# Mutational analysis of a nanobody designed against a bacterial helix-turn-helix protein

The target was a bacterial protein containing a helix-turn-helix domain. Its binding site comprised a short strand with the neighbouring loops and helical surfaces.

Target sequence: MQTQRDPDYYDRLIDEKEAASYLCYSVRALQNWRVRGGGPLFIKVSGRSVRYTRRDLQQWIADKRVANTGAALS

Starting nanobody (VHH) sequence: EVKLVESGGGLVQPGGSLRLSCAASGRTSDIYFRGWYRQTPGKQRDLVAGILSYGYTLYGDSVKGRFTISRDNTKNTVYLQMNSLKPEDTAVYYCAAQEYDESYGPQLDYWGQGTQVTVSS

Predicted complex (target, then binder):
Amino acid sequence: MQTQRDPDYYDRLIDEKEAASYLCYSVRALQNWRVRGGGPLFIKVSGRSVRYTRRDLQQWIADKRVANTGAALS
Amino acid sequence: EVKLVESGGGLVQPGGSLRLSCAASGRTSDIYFRGWYRQTPGKQRDLVAGILSYGYTLYGDSVKGRFTISRDNTKNTVYLQMNSLKPEDTAVYYCAAQEYDESYGPQLDYWGQGTQVTVSS
């Protein structure tokens, strides 16, 4: 999906391939997290198709970093 | 546990309007996403419109500009205003909620029983 000039870049829906690329993880990792938990929030759109937003991906990265740092300091 | 109850479906002429309501009960504090899906026989449920906990709204391409999702947090209710209805909008409409917490556990999905919308002359 093209995101140049899009004011909704962080809030519009992106597919799992784009989400994986954005995070630098594999599509398989996202699929496993959807089953087991631990991954970013997603939205079901049809059948087994899911979408993500970059806002949620960024929040998930931030929460993982804080959780790892907090566990180490505590 | 979240229970969802839809209302407002019915028969309407092309070009007409309907407003669907989805009242939620139970523990709703952890609901991340609320939305409407629709399904015709033999096909999958497709997202029509949704609203995220932080207020961002999203719409399927075929309904953008015609449908509006909104919420009333004091009544725990989400609405779908459907304007300029077309025969292809005929479907069973389901409201849904997705629960997710700060620990990123597996998402839990809740579904209403569905309400029929029929657009026919």

Residues were numbered sequentially along each chain, not by an antibody scheme, and every mutation was in the nanobody. All structures and effects on binding were computed, and experiments would be needed to confirm them.

In the starting model, nanobody Tyr37, Gln44, Leu47 and Gln107 hydrogen-bonded to the target backbone in and around the strand. CDR1 lay against target Leu41 and Ile43, and CDR2 against target Asp11, Leu13, Ile43 and Arg55. CDR3 reached from target Gly38 and Trp60 to a salt bridge with target Lys44. This design was the first running best.

(1) Mutation of Leu52 to Tyr gave a large predicted loss of binding. The CDR2 leucine had rested against target Ile43, whereas the variant could not be placed reliably on the target. A bulky ring tipped with a hydroxyl may have suited this nonpolar spot poorly.

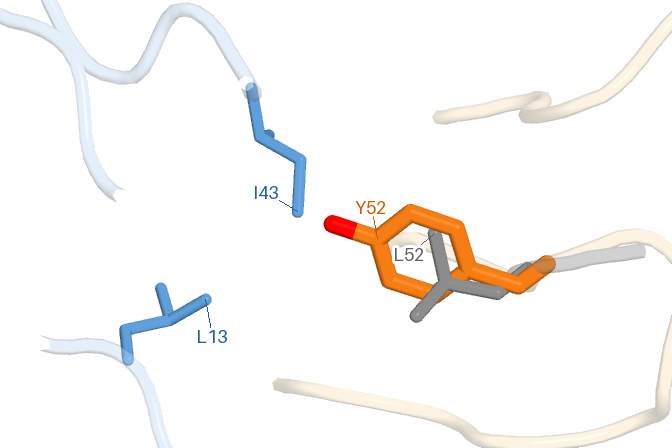
Leu52 to Tyr, overlaid on the earlier pose near target Leu13 and Ile43, with the old side chain gray, the new one orange and target residues blue. In every panel, a dashed line is a polar contact in that particular model; a bond that most other predictions lack is treated as absent in the text.

(2) Tyr32 to His was predicted to strengthen binding, and this variant became the running best. In CDR1, histidine kept the tyrosine's contact with target Leu41 and added a hydrogen bond to target Asp56. The smaller ring probably placed a donor near the carboxylate without sacrificing packing.

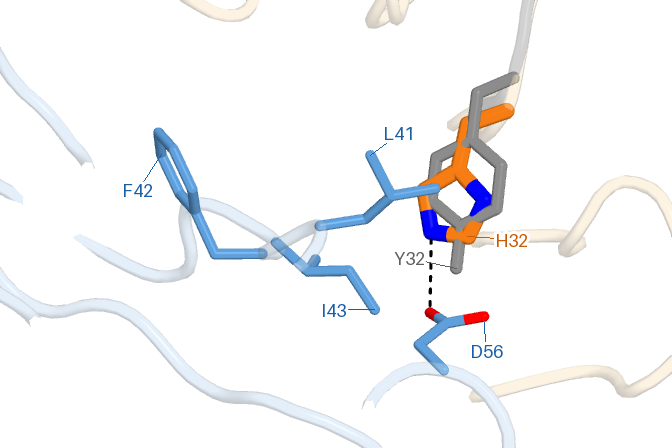
Tyr32 to His beside target Leu41, Phe42, Ile43 and Asp56.

(3) Combining Tyr54 to Phe, Tyr56 to Asn, Tyr100 to Phe and Tyr104 to Asn produced a large predicted loss. Tyr54, Tyr56 and Tyr104 had hydrogen-bonded to target Thr53, Asp8 and Asp63, respectively, and Tyr100 had touched target Leu41. No dependable binding mode remained, perhaps because four hydroxyls and two rings were removed at once.

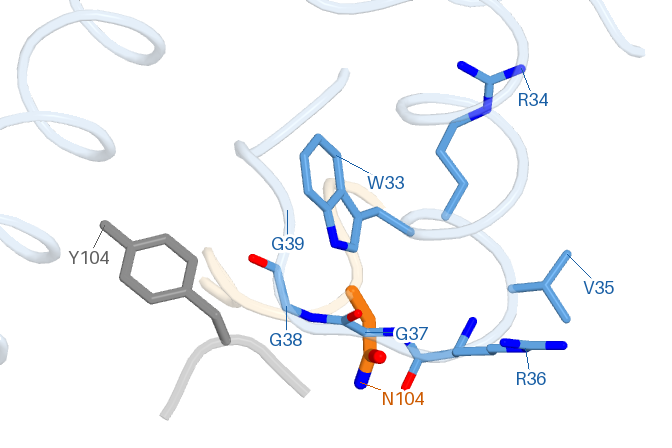
Tyr104 to Asn, overlaid on the earlier pose near target Trp33 through Gly39.

(4) Leu58 to Ile, Gln98 to Met, Pro106 to Arg and Gln107 to Leu together were predicted to weaken binding greatly. Ile58 still met target Leu13, and Met98 and Leu107 lay against the strand. However, Leu107 could not reproduce the glutamine's hydrogen bond to the backbone of target Phe42, and Arg106 gave up the proline's contacts with target Arg36 and Gly37. Nanobody His32 also switched its hydrogen bond from target Asp56 to the Phe42 backbone. The added nonpolar contact apparently did not compensate.

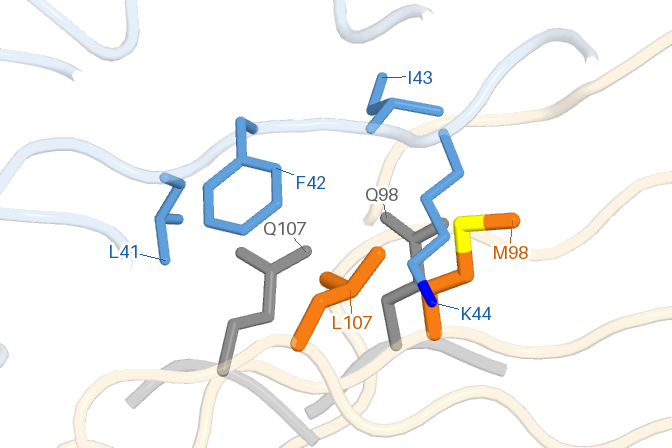
Gln107 to Leu and Gln98 to Met beside target Leu41 through Lys44.

(5) The variant carrying Tyr54 to Pro, Leu58 to Ile, Tyr104 to Phe and Asp109 to Ser showed a large predicted loss. Its position on the target was uncertain. The mutations removed groups that had hydrogen-bonded to target Thr53 and Asp63, along with the charge paired with target Lys44, but their effects could not be separated.

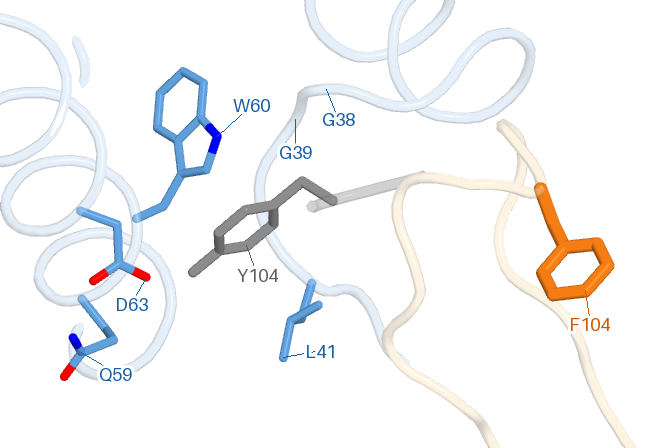
Tyr104 to Phe, overlaid on the earlier pose near target Gly38, Leu41, Trp60 and Asp63.

(6) Pro106 to Leu was predicted to weaken binding. The CDR3 proline had fitted against target Arg36 and Gly37, which leucine only grazed. The backbone hydrogen bond with target Gly38 shifted from nanobody Tyr104 to Gly105, and His32 lost its bond to target Asp56. Proline's rigid ring may have helped to position Tyr104.

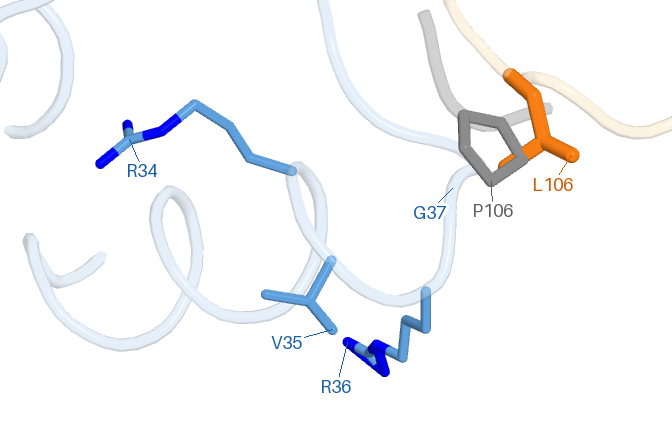
Pro106 to Leu beside target Arg34 through Gly37.

(7) Tyr56 to Trp, Tyr100 to Ser, Tyr104 to His and Asp109 to Asn jointly caused a large predicted loss. No complex could be modelled with confidence. Less aromatic surface against target Leu41 and Trp60, and the missing charge opposite target Lys44, were plausible contributors.

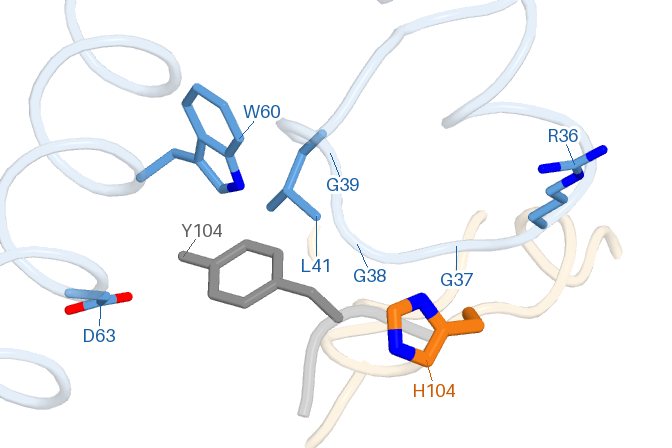
Tyr104 to His, overlaid on the earlier pose near target Gly38, Leu41, Trp60 and Asp63.

(8) With Tyr56 to Thr, Leu58 to Ile, Ser103 to Arg and Gln107 to Glu, binding was predicted to weaken. Thr56 bonded to the backbone of target Asp11 and Ile58 stayed against target Leu13, but neither new charge found a stable partner. The bond from Gln107 to the backbone of target Phe42 disappeared, possibly because glutamate lacks the amide donor. Nanobody Tyr104 also lost contact with target Trp60 and Asp63.

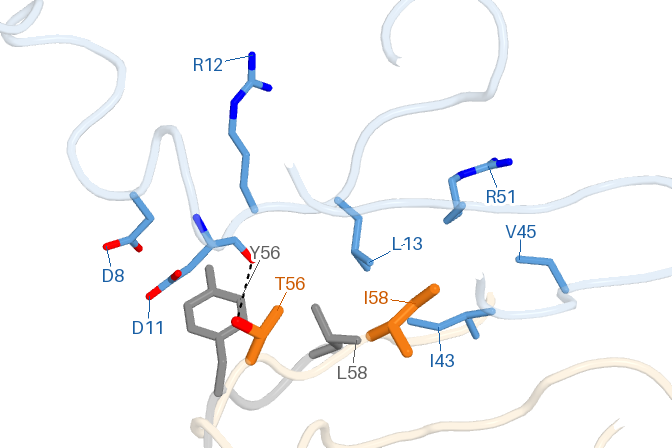
Tyr56 to Thr and Leu58 to Ile near target Asp8, Asp11, Arg12 and Leu13.

(9) Tyr56 to Val yielded a predicted gain and joined His32 in the running best. The CDR2 tyrosine had spanned target Asp8, Asp11 and Arg12, hydrogen-bonding to Asp8, whereas valine touched only Asp11. Nearby, nanobody Tyr54 gained packing against target Asp56. The compact side chain may have let its neighbour settle more closely, outweighing the lost contacts.

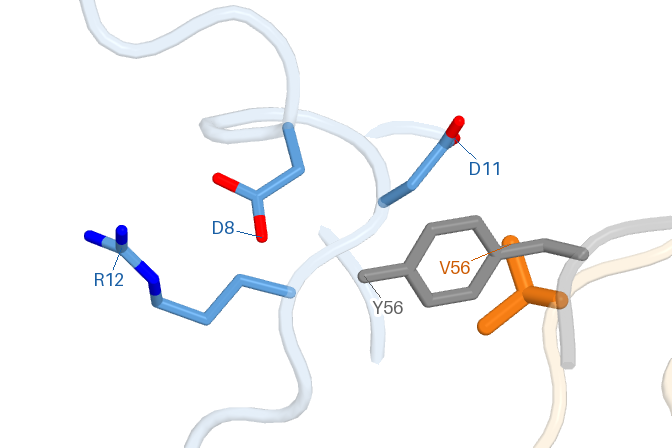
Tyr56 to Val beside target Asp8, Asp11 and Arg12.

(10) Pro106 to Leu, now made with Val56 present, resulted in a predicted loss. Leucine still lay against target Gly37 but not Arg36, and the backbone bond with target Gly38 again moved from nanobody Tyr104 to Gly105. A hydrogen bond in the running best between nanobody Tyr100 and target Asp63 also broke, suggesting a wider shift of CDR3.

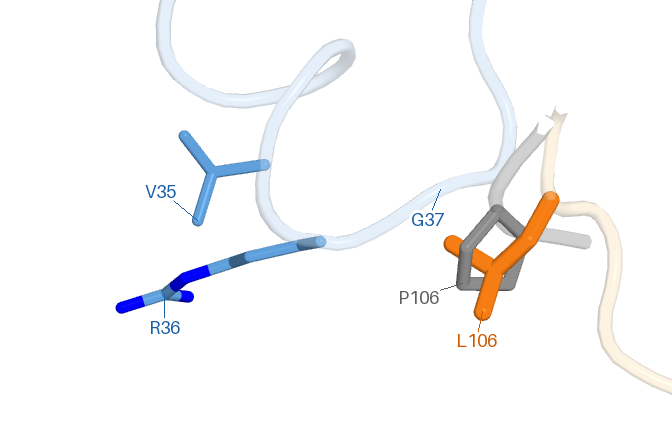
Pro106 to Leu near target Val35, Arg36 and Gly37.

(11) Changing Tyr104 to Arg was predicted to weaken binding. Arginine preserved the backbone bond with target Gly38 but lost the ring's packing against target Gly38, Leu41, Trp60 and Asp63. Despite its positive charge, it formed no salt bridge with Asp63, which lost its hydrogen bonds to both nanobody Tyr100 and Tyr104.

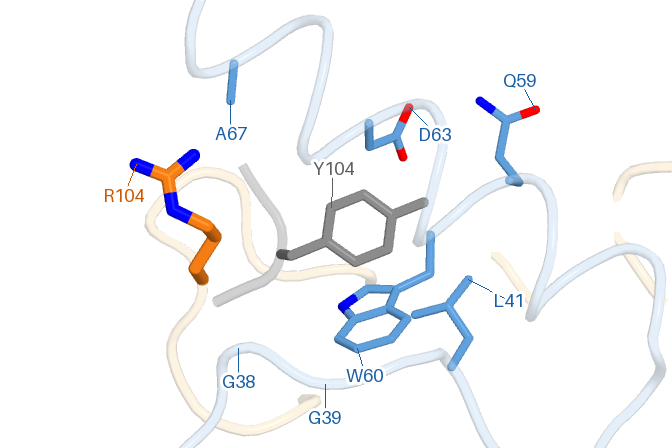
Tyr104 to Arg near target Gly38, Leu41, Trp60 and Asp63.

(12) Leu52 to Phe, Leu58 to Asn, Tyr100 to Arg and Asp109 to Leu left predicted binding about the same, and were not retained. Phe52 reached target Leu13 and Thr53 as well as Ile43, while Asn58 and Arg100 kept the earlier packing. The broader contact may have offset losing the salt bridge to target Lys44 and a hydrogen bond to target Asp63. Tolerance of Phe52 suggested that the difficulty with Tyr52 had been its hydroxyl, although the backgrounds differed.

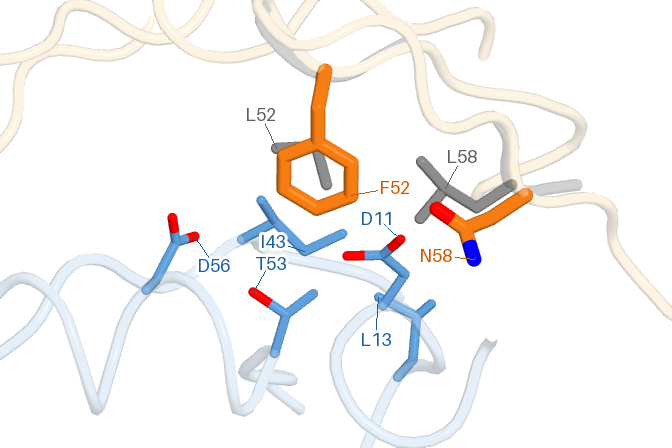
Leu52 to Phe and Leu58 to Asn near target Leu13, Ile43 and Thr53.

(13) Tyr54 to Val brought a large predicted loss. This CDR2 tyrosine had hydrogen-bonded to target Thr53 and Asp56 while lying against Arg55 and Asp56. Valine, short and nonpolar, made only glancing contact with target Arg5 and Asp11. Nanobody His32 also lost its bond to target Asp56, suggesting that Tyr54 supported that interaction.

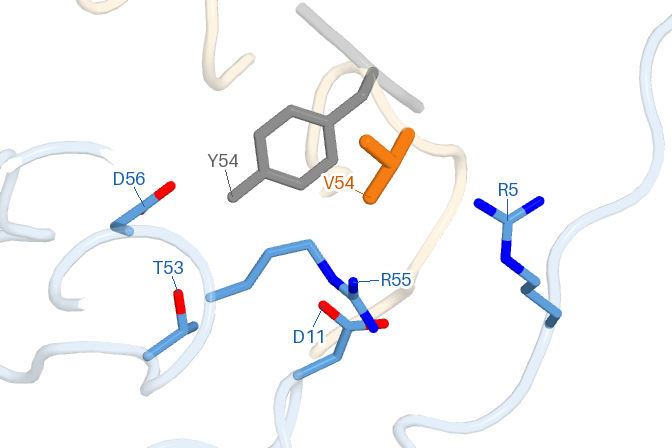
Tyr54 to Val near target Thr53, Arg55 and Asp56.

(14) Glu99 to Val made no appreciable difference to predicted binding, so the running best was unchanged. Neither residue at this CDR3 position contacted the target consistently, which probably explained the tolerance.

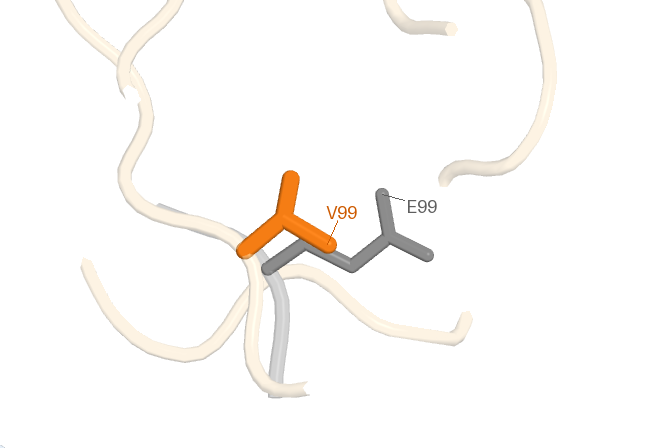
Glu99 to Val, with no target residue close enough to be drawn.

(15) Gln107 to Leu alone was predicted to weaken binding. Leucine lay against target Phe42 and Lys44 but forfeited the hydrogen bond to the Phe42 backbone, and nanobody Tyr100 lost its bond to target Asp63. An amide apparently suited this exposed backbone better than additional nonpolar surface did.

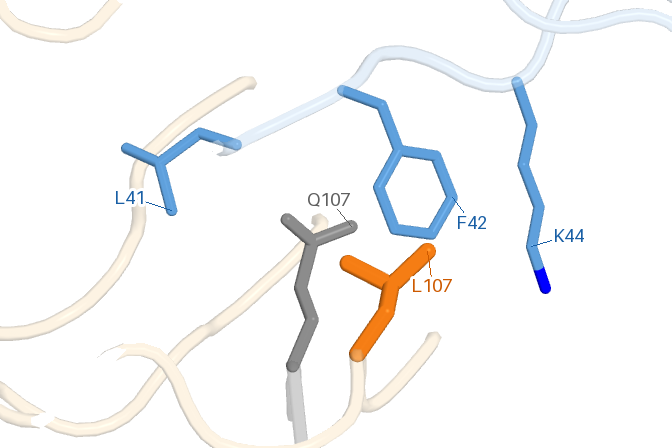
Gln107 to Leu beside target Leu41, Phe42 and Lys44.

(16) Mutation of Tyr104 to Trp led to a predicted loss. The larger ring kept contact with target Gly38, Trp60 and Asp63 and reached Lys64, but no longer covered Leu41. Both tyrosine hydrogen bonds to target Asp63 were lost, suggesting that aromatic bulk could not replace the fit of the phenol.

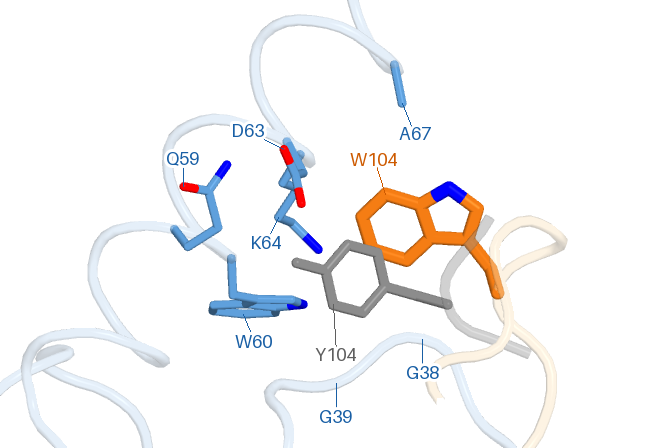
Tyr104 to Trp near target Gly38, Trp60, Asp63 and Lys64.

(17) Tyr54 to Gln was predicted to weaken binding sharply. Although able to hydrogen-bond, glutamine reproduced neither bond to target Thr53 and Asp56, and merely brushed target Arg5, Asp11 and Arg55. Taken with the valine result, this implied a need for tyrosine's reach and rigidity, which polarity alone did not supply.

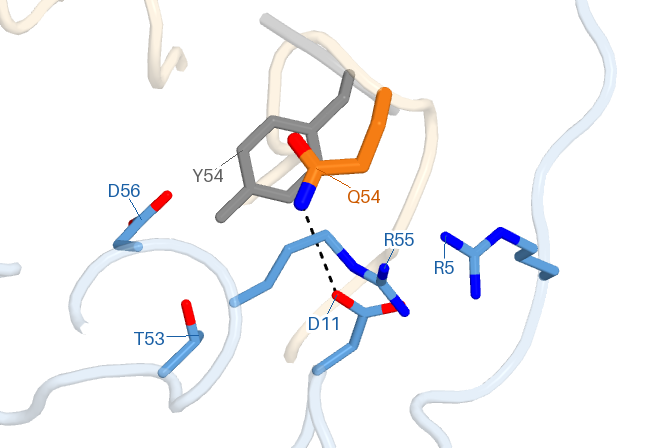
Tyr54 to Gln near target Arg5, Asp11, Thr53, Arg55 and Asp56.

(18) Phe33 to Leu, Glu99 to Val, Tyr104 to Arg and Pro106 to Leu together gave a predicted gain, making this variant the running best. Leu33 made less contact with target Ile43 than phenylalanine had, while adjacent His32 gained packing against target Phe42, Ile43 and Asp56. Leu106 lay against target Arg36 and Gly37, and Val99 and Arg104 had no lasting partners. Singly, Arg104 and Leu106 had given predicted losses and Val99 had been neutral. Leu33 may have made room for His32, or the CDR3 mutations may have accommodated one another, but no variant isolated either effect.

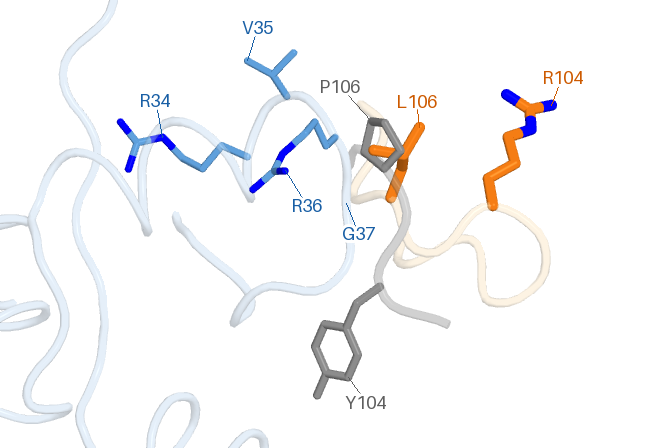
Tyr104 to Arg and Pro106 to Leu near target Arg34 through Gly37, with the earlier nanobody overlaid on the new pose.

Variant 18 was the best overall, with a large predicted gain over the start. It carried His32, Leu33, Val56, Val99, Arg104 and Leu106, and its interface was modelled with confidence.

Final nanobody sequence: EVKLVESGGGLVQPGGSLRLSCAASGRTSDIHLRGWYRQTPGKQRDLVAGILSYGVTLYGDSVKGRFTISRDNTKNTVYLQMNSLKPEDTAVYYCAAQVYDESRGLQLDYWGQGTQVTVSS

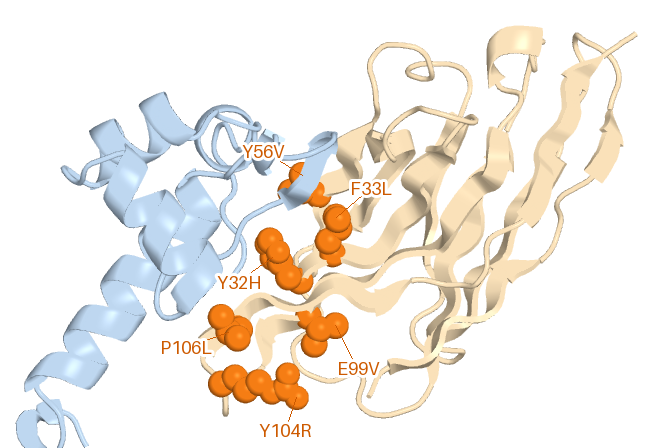
The final complex, with the target pale blue, the nanobody pale orange and side chains differing from the start shown as orange spheres.

The predictions favored a binder that engaged target Asp56 with two hydrogen-bonding rings, His32 and Tyr54, and met the backbone of target Phe42 with the amide of Gln107. They also favored a nonpolar side chain at nanobody position 52, against target Ile43, and a compact valine at position 56. Framework Tyr37, Gln44, Asp46 and Leu47 bonded to target Lys44 through Gly47 but were never varied, and Asp109, the salt-bridge partner of target Lys44, was never changed alone. The single mutations to avoid were Leu52 to Tyr, Tyr54 to Val or Gln, and Gln107 to Leu. Nanobody Tyr104 and Pro106 were preferred to every single replacement tried, yet both were replaced in the best design, so changes to that loop were best judged in combination.